Designing a helical binder for ribosomal protein uS4

The site on bacterial small ribosomal subunit protein uS4 is rich in arginine and lysine, with a few leucines among them. A binder must accommodate long, flexible, positively charged side chains while finding enough nonpolar surface to settle against. All structures here are computed, and each outcome is a predicted shift in binding that nobody has measured.

The target sequence: MSEYGAQLREKQKLKRAYGLLEKQFRRYYEEASHAHGVTGEILLQLLERRLDNVIYRLGFAVTRRQARNFIAHRHVLVNGERVDIPSYRLNVGDKVEIREKFRTSTFVADNIRLSQSLQGVPSWLSADYTNFGGDVTALPERHHIDLPVKEQVIVELYSK

The starting design, an 86-residue minibinder: MTVQDVLNISQEDTRKKYDALKSADDKFALLNSSDFEEDFLTFIKAFYKKDYGIDLTQQQAEDIFLEQEDEAHAFWEKLLTEVENQ

Backbone model:
Amino acid sequence: MSEYGAQLREKQKLKRAYGLLEKQFRRYYEEASHAHGVTGEILLQLLERRLDNVIYRLGFAVTRRQARNFIAHRHVLVNGERVDIPSYRLNVGDKVEIREKFRTSTFVADNIRLSQSLQGVPSWLSADYTNFGGDVTALPERHHIDLPVKEQVIVELYSK
Amino acid sequence: MTVQDVLNISQEDTRKKYDALKSADDKFALLNSSDFEEDFLTFIKAFYKKDYGIDLTQQQAEDIFLEQEDEAHAFWEKLLTEVENQ
């Protein structure tokens, strides 16, 4: 397998992990490449800050795809306002919660239970399951992102 | 699903680009490009409209595309193998 082919496969791996297609993924790379800092780390940070990913990381959905469905059906509030955009970017201090009328559903409770048995909530987030919500307490760092992806390889692919 | 099946649902412009490329890596890159992804999404939307009478949103079509990819764990590996063997 060529170096170019390996770079393409690494990109596909990261795109699939976050459920993104090329057009949107490239926009994240473009933003990261223009930001101050290490492009690969910024790229991962931007992906992690997506609302669909945060709903998944908090355990309200068992997959990012399920999280996108929750958001699209307006089950989610950000800072008290309904948000139906899975790519909505969260900042430190933002509060996410499940709308009250959907909190009595057994599927949300089952999702939390399953998620906690599989993985915990990363330390850049703080879950509040009593109130069906969570807070963004810090920006995610590389060590918070447990994906076996060599993001520098993807940066090299796009810089050509 | 085969490389030919994928090409059969692609738009003519995408298929012409594929046929003009000479290296397997370049062919694989095209199949992972936004042009190919848009062709496949167009097919999914038309299929659901025709067969089920459902107007999929963009997000719904993307989720279906990605679900087929995930559930067929061999799909991308098979596609890569076929491209490399051409």

The starting design is the first baseline, and each variant is made from the best design so far and compared with it. Changes are always in the binder.

The first variant changes glutamate 37 to leucine and leucine 41 to phenylalanine in helix 3, and glutamate 84 to alanine in helix 4. Glu37 pairs with target Lys15 and hydrogen-bonds to the backbone of target Glu22, Leu41 touches target Leu21, and Glu84 pairs with target Arg9. The variant comes out far behind in the prediction, with no reliable pose. Removing acids from a basic site is a plausible cause, but the changes cannot be separated.

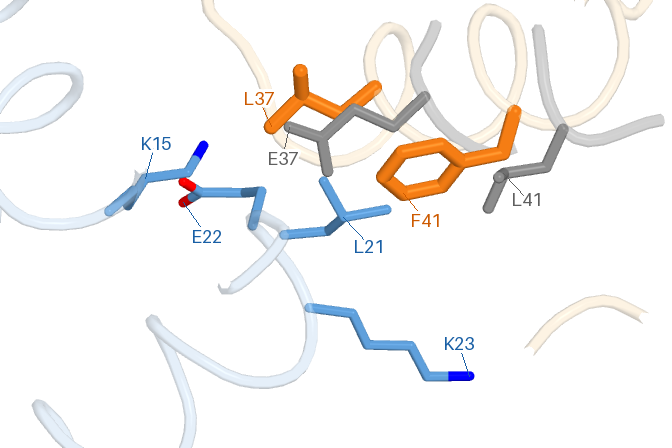
Glutamate 37 to leucine and leucine 41 to phenylalanine, overlaid on the earlier pose near target Lys15, Leu21, Glu22 and Lys23, with old side chains gray, new ones orange and target residues blue. Here and below, any dashes link polar atoms that lie close in one sampled model; the discussion ignores those that don't recur across predictions.

Changing leucine 41 to aspartate, on its own, replaces the nonpolar contact with target Leu21 by a short acid. The variant is superior by the score and becomes the baseline. Asp41 forms a salt bridge with target Lys23, and the pose shifts. Binder Asp25 leaves target Tyr4 and pairs with Arg9, binder Asn32 engages target Leu8, and binder Ala29 and Ser34 lose contacts. The gain probably reflects both the new charge pair and the reseating.

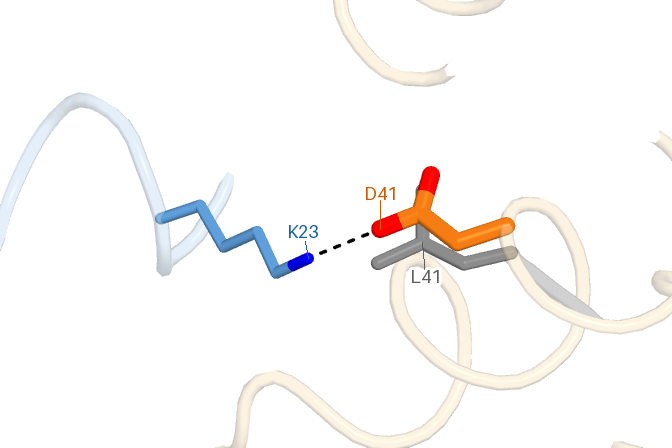
Leucine 41 to aspartate beside target Lys23, with the earlier binder overlaid on the variant's pose.

The next variant changes phenylalanine 47 to alanine and glutamate 69 to aspartate. Phe47, in helix 3, makes no lasting target contact, while Glu69, in helix 4, now pairs with target Arg68. The predicted effect is positive, and both changes are carried forward. Asp69 bridges target Arg65 as well as Arg68. Binder Asp70 and His73 also engage Arg65, and binder Glu62 reaches target Lys23. The shorter acid may let helix 4 fit the arginines better, although Ala47 could contribute from outside the interface.

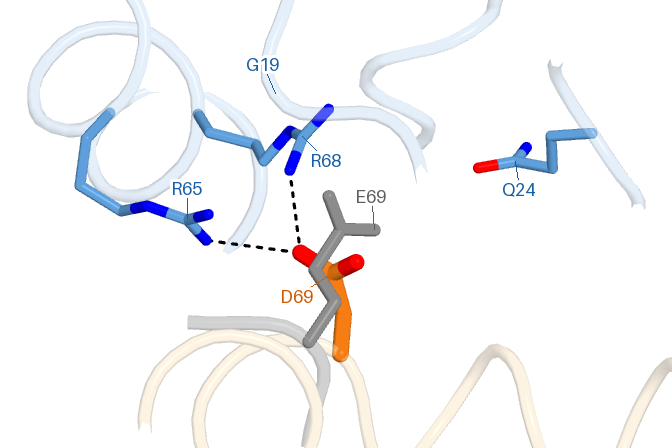
Glutamate 69 to aspartate with target Gly19, Gln24, Arg65 and Arg68.

Further along helix 4, leucine 80 to proline alters a residue lying against target Gln12 and Arg16. The calculation strongly disfavors it and finds no dependable pose. Proline gives up the leucine's reach and tends to break helices, and either could matter.

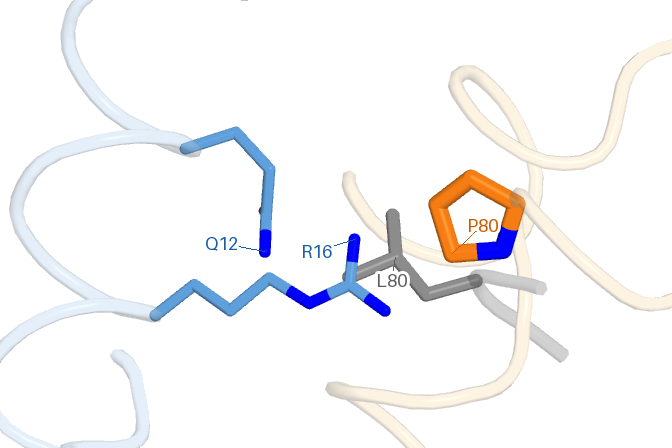
Leucine 80 to proline, overlaid on the earlier pose by target Gln12 and Arg16.

In helix 3, serine 34 to asparagine is combined with glutamate 37 to aspartate. Ser34 touches target Glu22 and Lys23. Glu37 rests against target Leu21 and Lys23 and hydrogen-bonds to the backbone of Glu22 and Lys23. This variant is far inferior by the score, and its placement is uncertain. Aspartate keeps the charge but may fall short of that backbone, or the larger asparagine may crowd the contact.

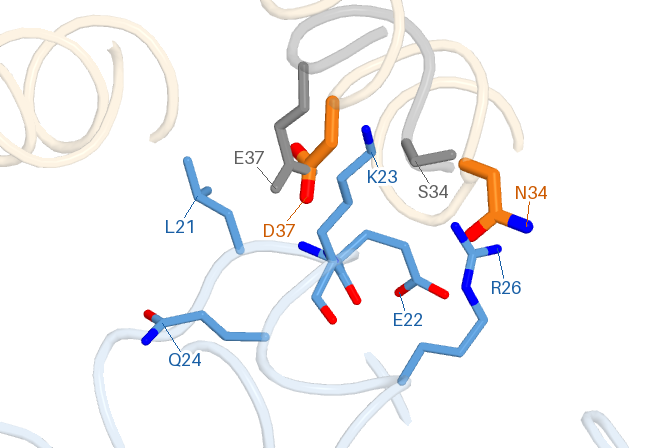
Glutamate 37 to aspartate and serine 34 to asparagine, overlaid on the earlier pose near target Leu21, Glu22, Lys23, Gln24 and Arg26.

Leucine 80 to methionine offers target Gln12 and Arg16 a flexible, unbranched side chain in place of the one they touch. It is computed to be very unfavorable, with no trustworthy pose. Methionine is nonpolar and suits helices, so leucine's particular shape may be what counts.

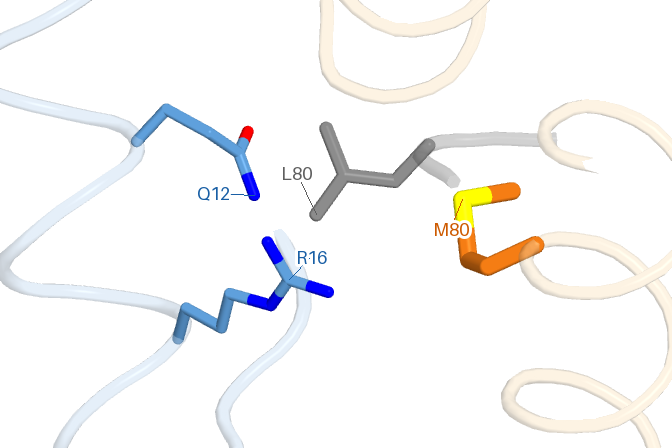
Leucine 80 to methionine, overlaid on the earlier pose by target Gln12 and Arg16.

Leucine 80 to alanine trims the same contact with target Gln12 and Arg16 to a methyl group. The predicted effect is strongly negative, and no convincing complex emerges. Helix breaking cannot explain all the results here. Proline, methionine and alanine all lack leucine's branched end, which probably fits against the hydrocarbon parts of those target side chains.

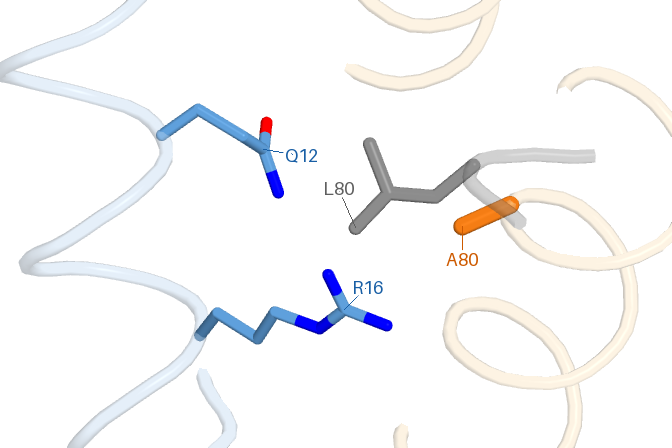
Leucine 80 to alanine, overlaid on the earlier pose by target Gln12 and Arg16.

Another variant changes aspartate 13 to asparagine in helix 1, lysine 22 to glutamate in a loop, and phenylalanine 43 to lysine in helix 3. None of these residues has a persistent target contact. The variant comes out ahead in the prediction and becomes the baseline. The new residues also stay clear of the target, though binder Ala29 regains its contact with target Leu8. The contacts hardly explain the gain, and no single change can be credited.

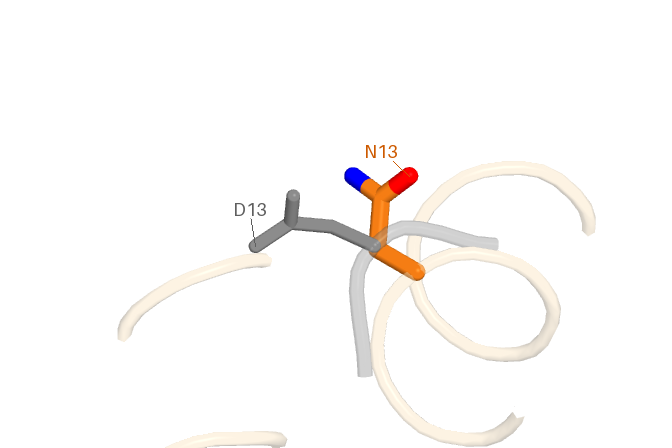
Aspartate 13 to asparagine, with no target residue near enough to draw.

Aspartate 51 to glutamate lengthens an acid in helix 3 that lies outside the interface. The calculation rates it about level, and the baseline stays. Glu51 finds no partner either, so the extra reach seems to offer nothing.

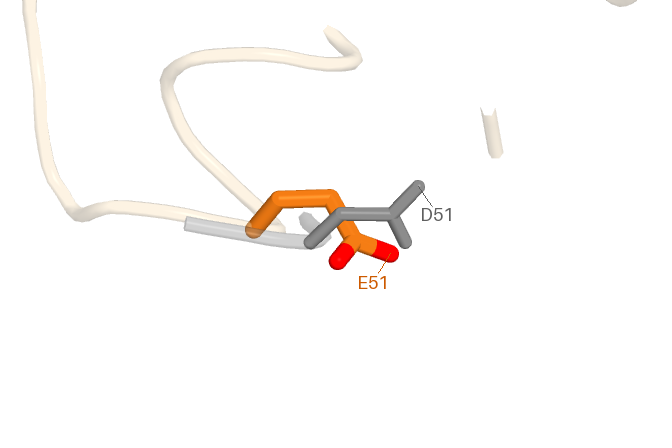
Aspartate 51 to glutamate, with no target residue close by.

Phenylalanine 36 to leucine replaces a helix 3 ring that rests on target Leu21. The variant is heavily disfavored by the calculation and cannot be placed reliably. Leucine is also nonpolar, so the ring's size or flat face is probably needed, either to cover Leu21 or to brace the binder.

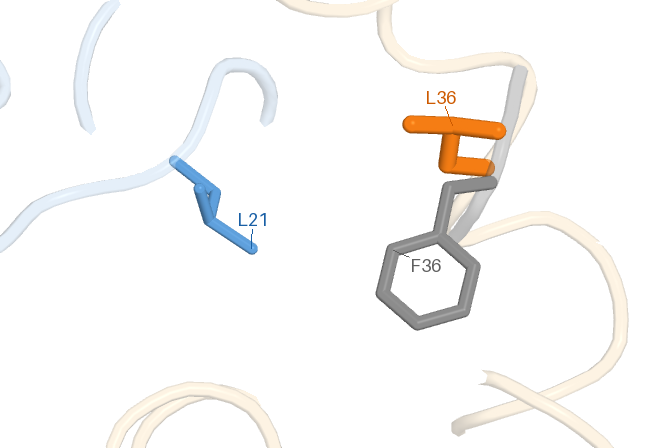
Phenylalanine 36 to leucine beside target Leu21.

Aspartate 41 to asparagine is paired with leucine 66 to glutamate. Asp41 holds the salt bridge to target Lys23, and Leu66, in helix 4, leans on target Gln24. The pair is inferior by the score. Asn41 only grazes Lys23, while Glu66 hydrogen-bonds to Gln24 and binder Glu38 takes over the pairing with Lys23. These substitutes apparently do not repay the lost charge at 41, the lost nonpolar contact at 66, or both.

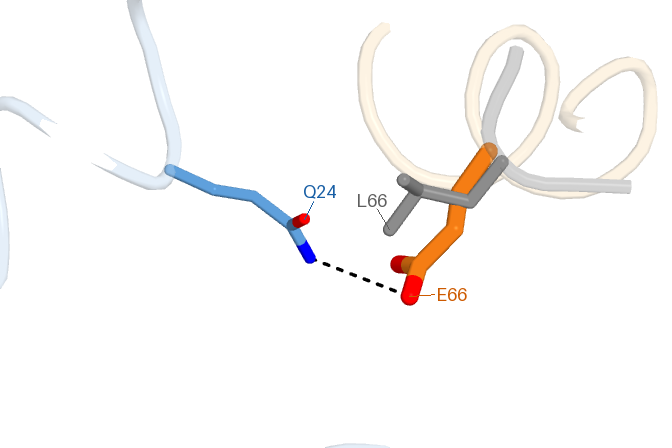
Leucine 66 to glutamate beside target Gln24.

The following variant combines serine 23 to alanine, phenylalanine 36 to leucine and isoleucine 44 to alanine. Ser23, in a loop, and Ile44, in helix 3, have no regular target contact, while Phe36 touches target Leu21. It falls far behind in the prediction, without a credible pose. The change at 36 did as much alone, so this says little about the others.

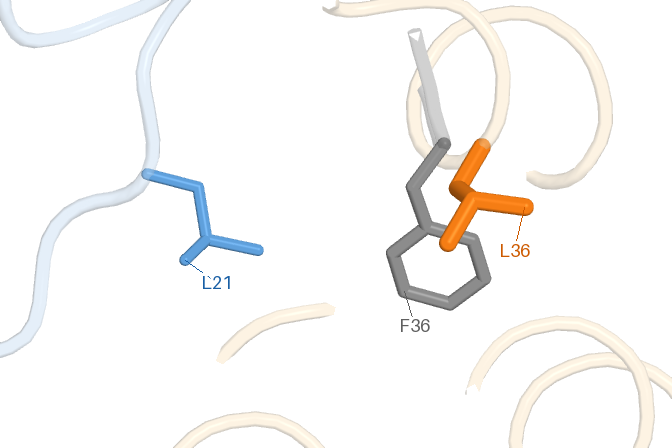
Phenylalanine 36 to leucine, one of this variant's changes, beside target Leu21.

Serine 23 to alanine, taken alone, removes a hydroxyl from the binder's loop, away from the interface. The predicted effect is sharply negative, and the pose becomes unreliable. Target contacts do not explain this. The serine may cap the start of helix 2 and so help position it.

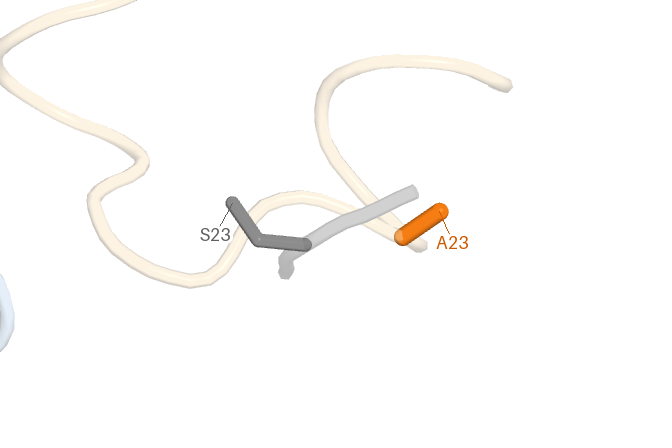
Serine 23 to alanine, overlaid on the earlier pose, with no target residue close by.

Isoleucine 44 to alanine, also alone, shrinks a helix 3 residue that does not engage the target. It comes out roughly even and is not kept. Ala44 makes no contact either, and the bulk here appears dispensable.

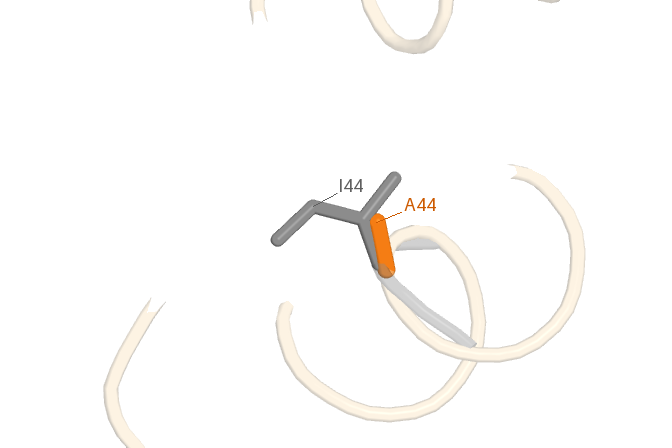
Isoleucine 44 to alanine, with no target residue near enough to draw.

In helix 2, phenylalanine 28 to glutamate replaces a ring that lies across target Leu8, Arg9 and Gln12. The computed effect is about neutral, leaving the baseline in place. Glu28 still touches Arg9 and Gln12 and adds a hydrogen bond to Gln12, but leaves Leu8. Binder Ala29, Asn32 and Glu77 also lose some contact. The polar gain may roughly offset these losses.

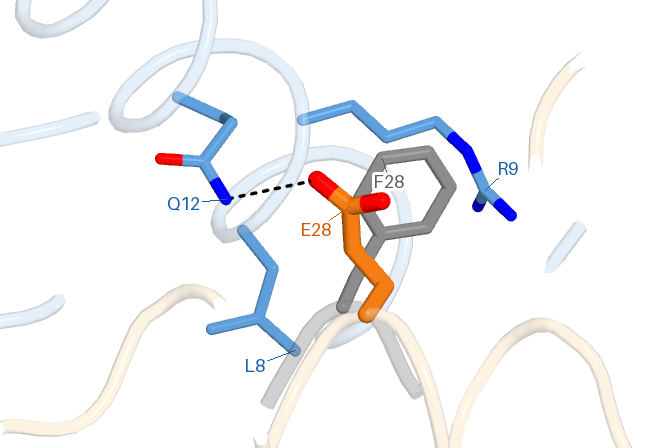
Phenylalanine 28 to glutamate with target Leu8, Arg9 and Gln12.

Glutamate 77 to arginine reverses the charge of a helix 4 residue that lies against target Arg16 and forms a salt bridge with it. This is computed to be highly unfavorable. Arg77 puts a positive charge next to Arg16, and binder Asp69 and His73 lose contacts with target Arg65. Repulsion probably disturbs the seating of the helix well beyond the changed residue.

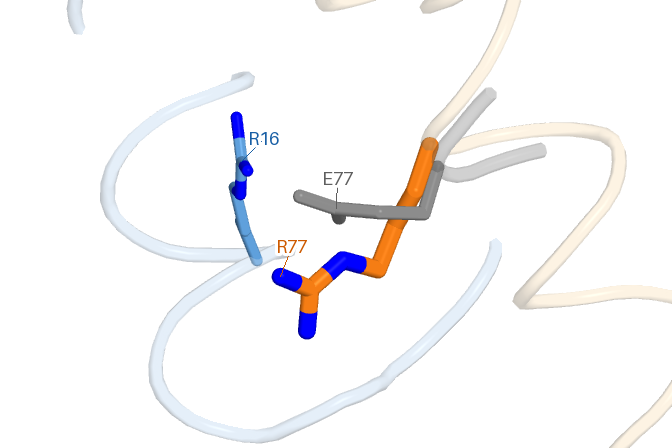
Glutamate 77 to arginine beside target Arg16.

Alanine 29 to glycine removes a helix 2 methyl group that touches target Leu8. The variant is neither favored nor disfavored to any clear degree and is not kept. Gly29 merely brushes target Tyr4 and Leu8, which suggests that the methyl contributes little.

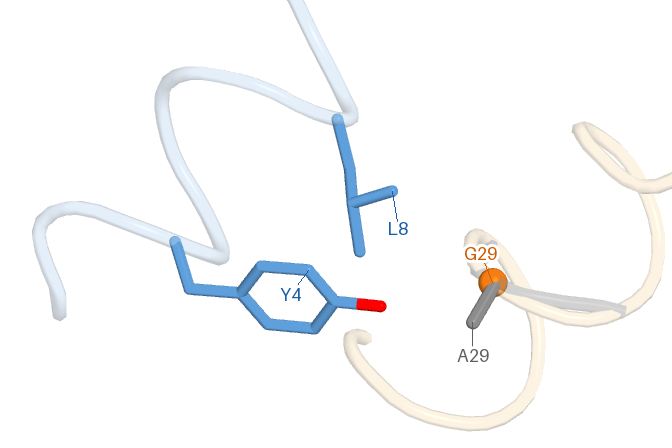
Alanine 29 to glycine with target Tyr4 and Leu8.

The best design overall is the baseline reached with the changes at 13, 22 and 43, which also carries Asp41, Ala47 and Asp69. It is far superior to the start by the score, and its interface is predicted with confidence.

Its sequence: MTVQDVLNISQENTRKKYDALESADDKFALLNSSDFEEDFDTKIKAAYKKDYGIDLTQQQAEDIFLEQDDEAHAFWEKLLTEVENQ

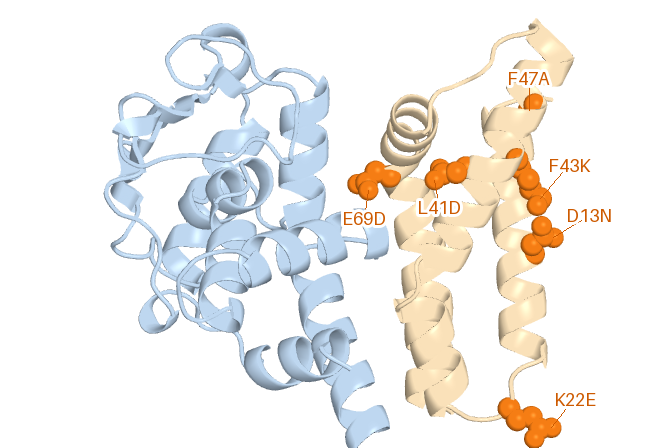
The final complex, with the target pale blue, the binder pale orange and side chains that differ from the start as orange spheres.

For this target, the predictions favor acids placed to meet particular basic residues. Binder Asp41 and Glu62 meet target Lys23, Asp69 spans target Arg65 and Arg68, and Glu77 and Glu84 meet target Arg16. Of these, only positions 41 and 77 were changed in isolation. Binder Glu37, which binds the target backbone at Glu22 and Lys23, is worth keeping at full length, though it was only changed in combination.

The predictions also favor specific nonpolar shapes among these charges: an aromatic ring at binder position 36 against target Leu21, and leucine at 80 against target Gln12 and Arg16. In the final model, binder Phe65, His73 and Trp76 also surround Leu21, but they are untested. Binder positions 28, 29, 44 and 51 tolerate the changes tried, with no predicted gain. The calculations argue against a positive charge facing target Arg16, against assuming that one nonpolar residue can stand in for another at 36 or 80, and against removing binder Ser23 just because it lies away from the target.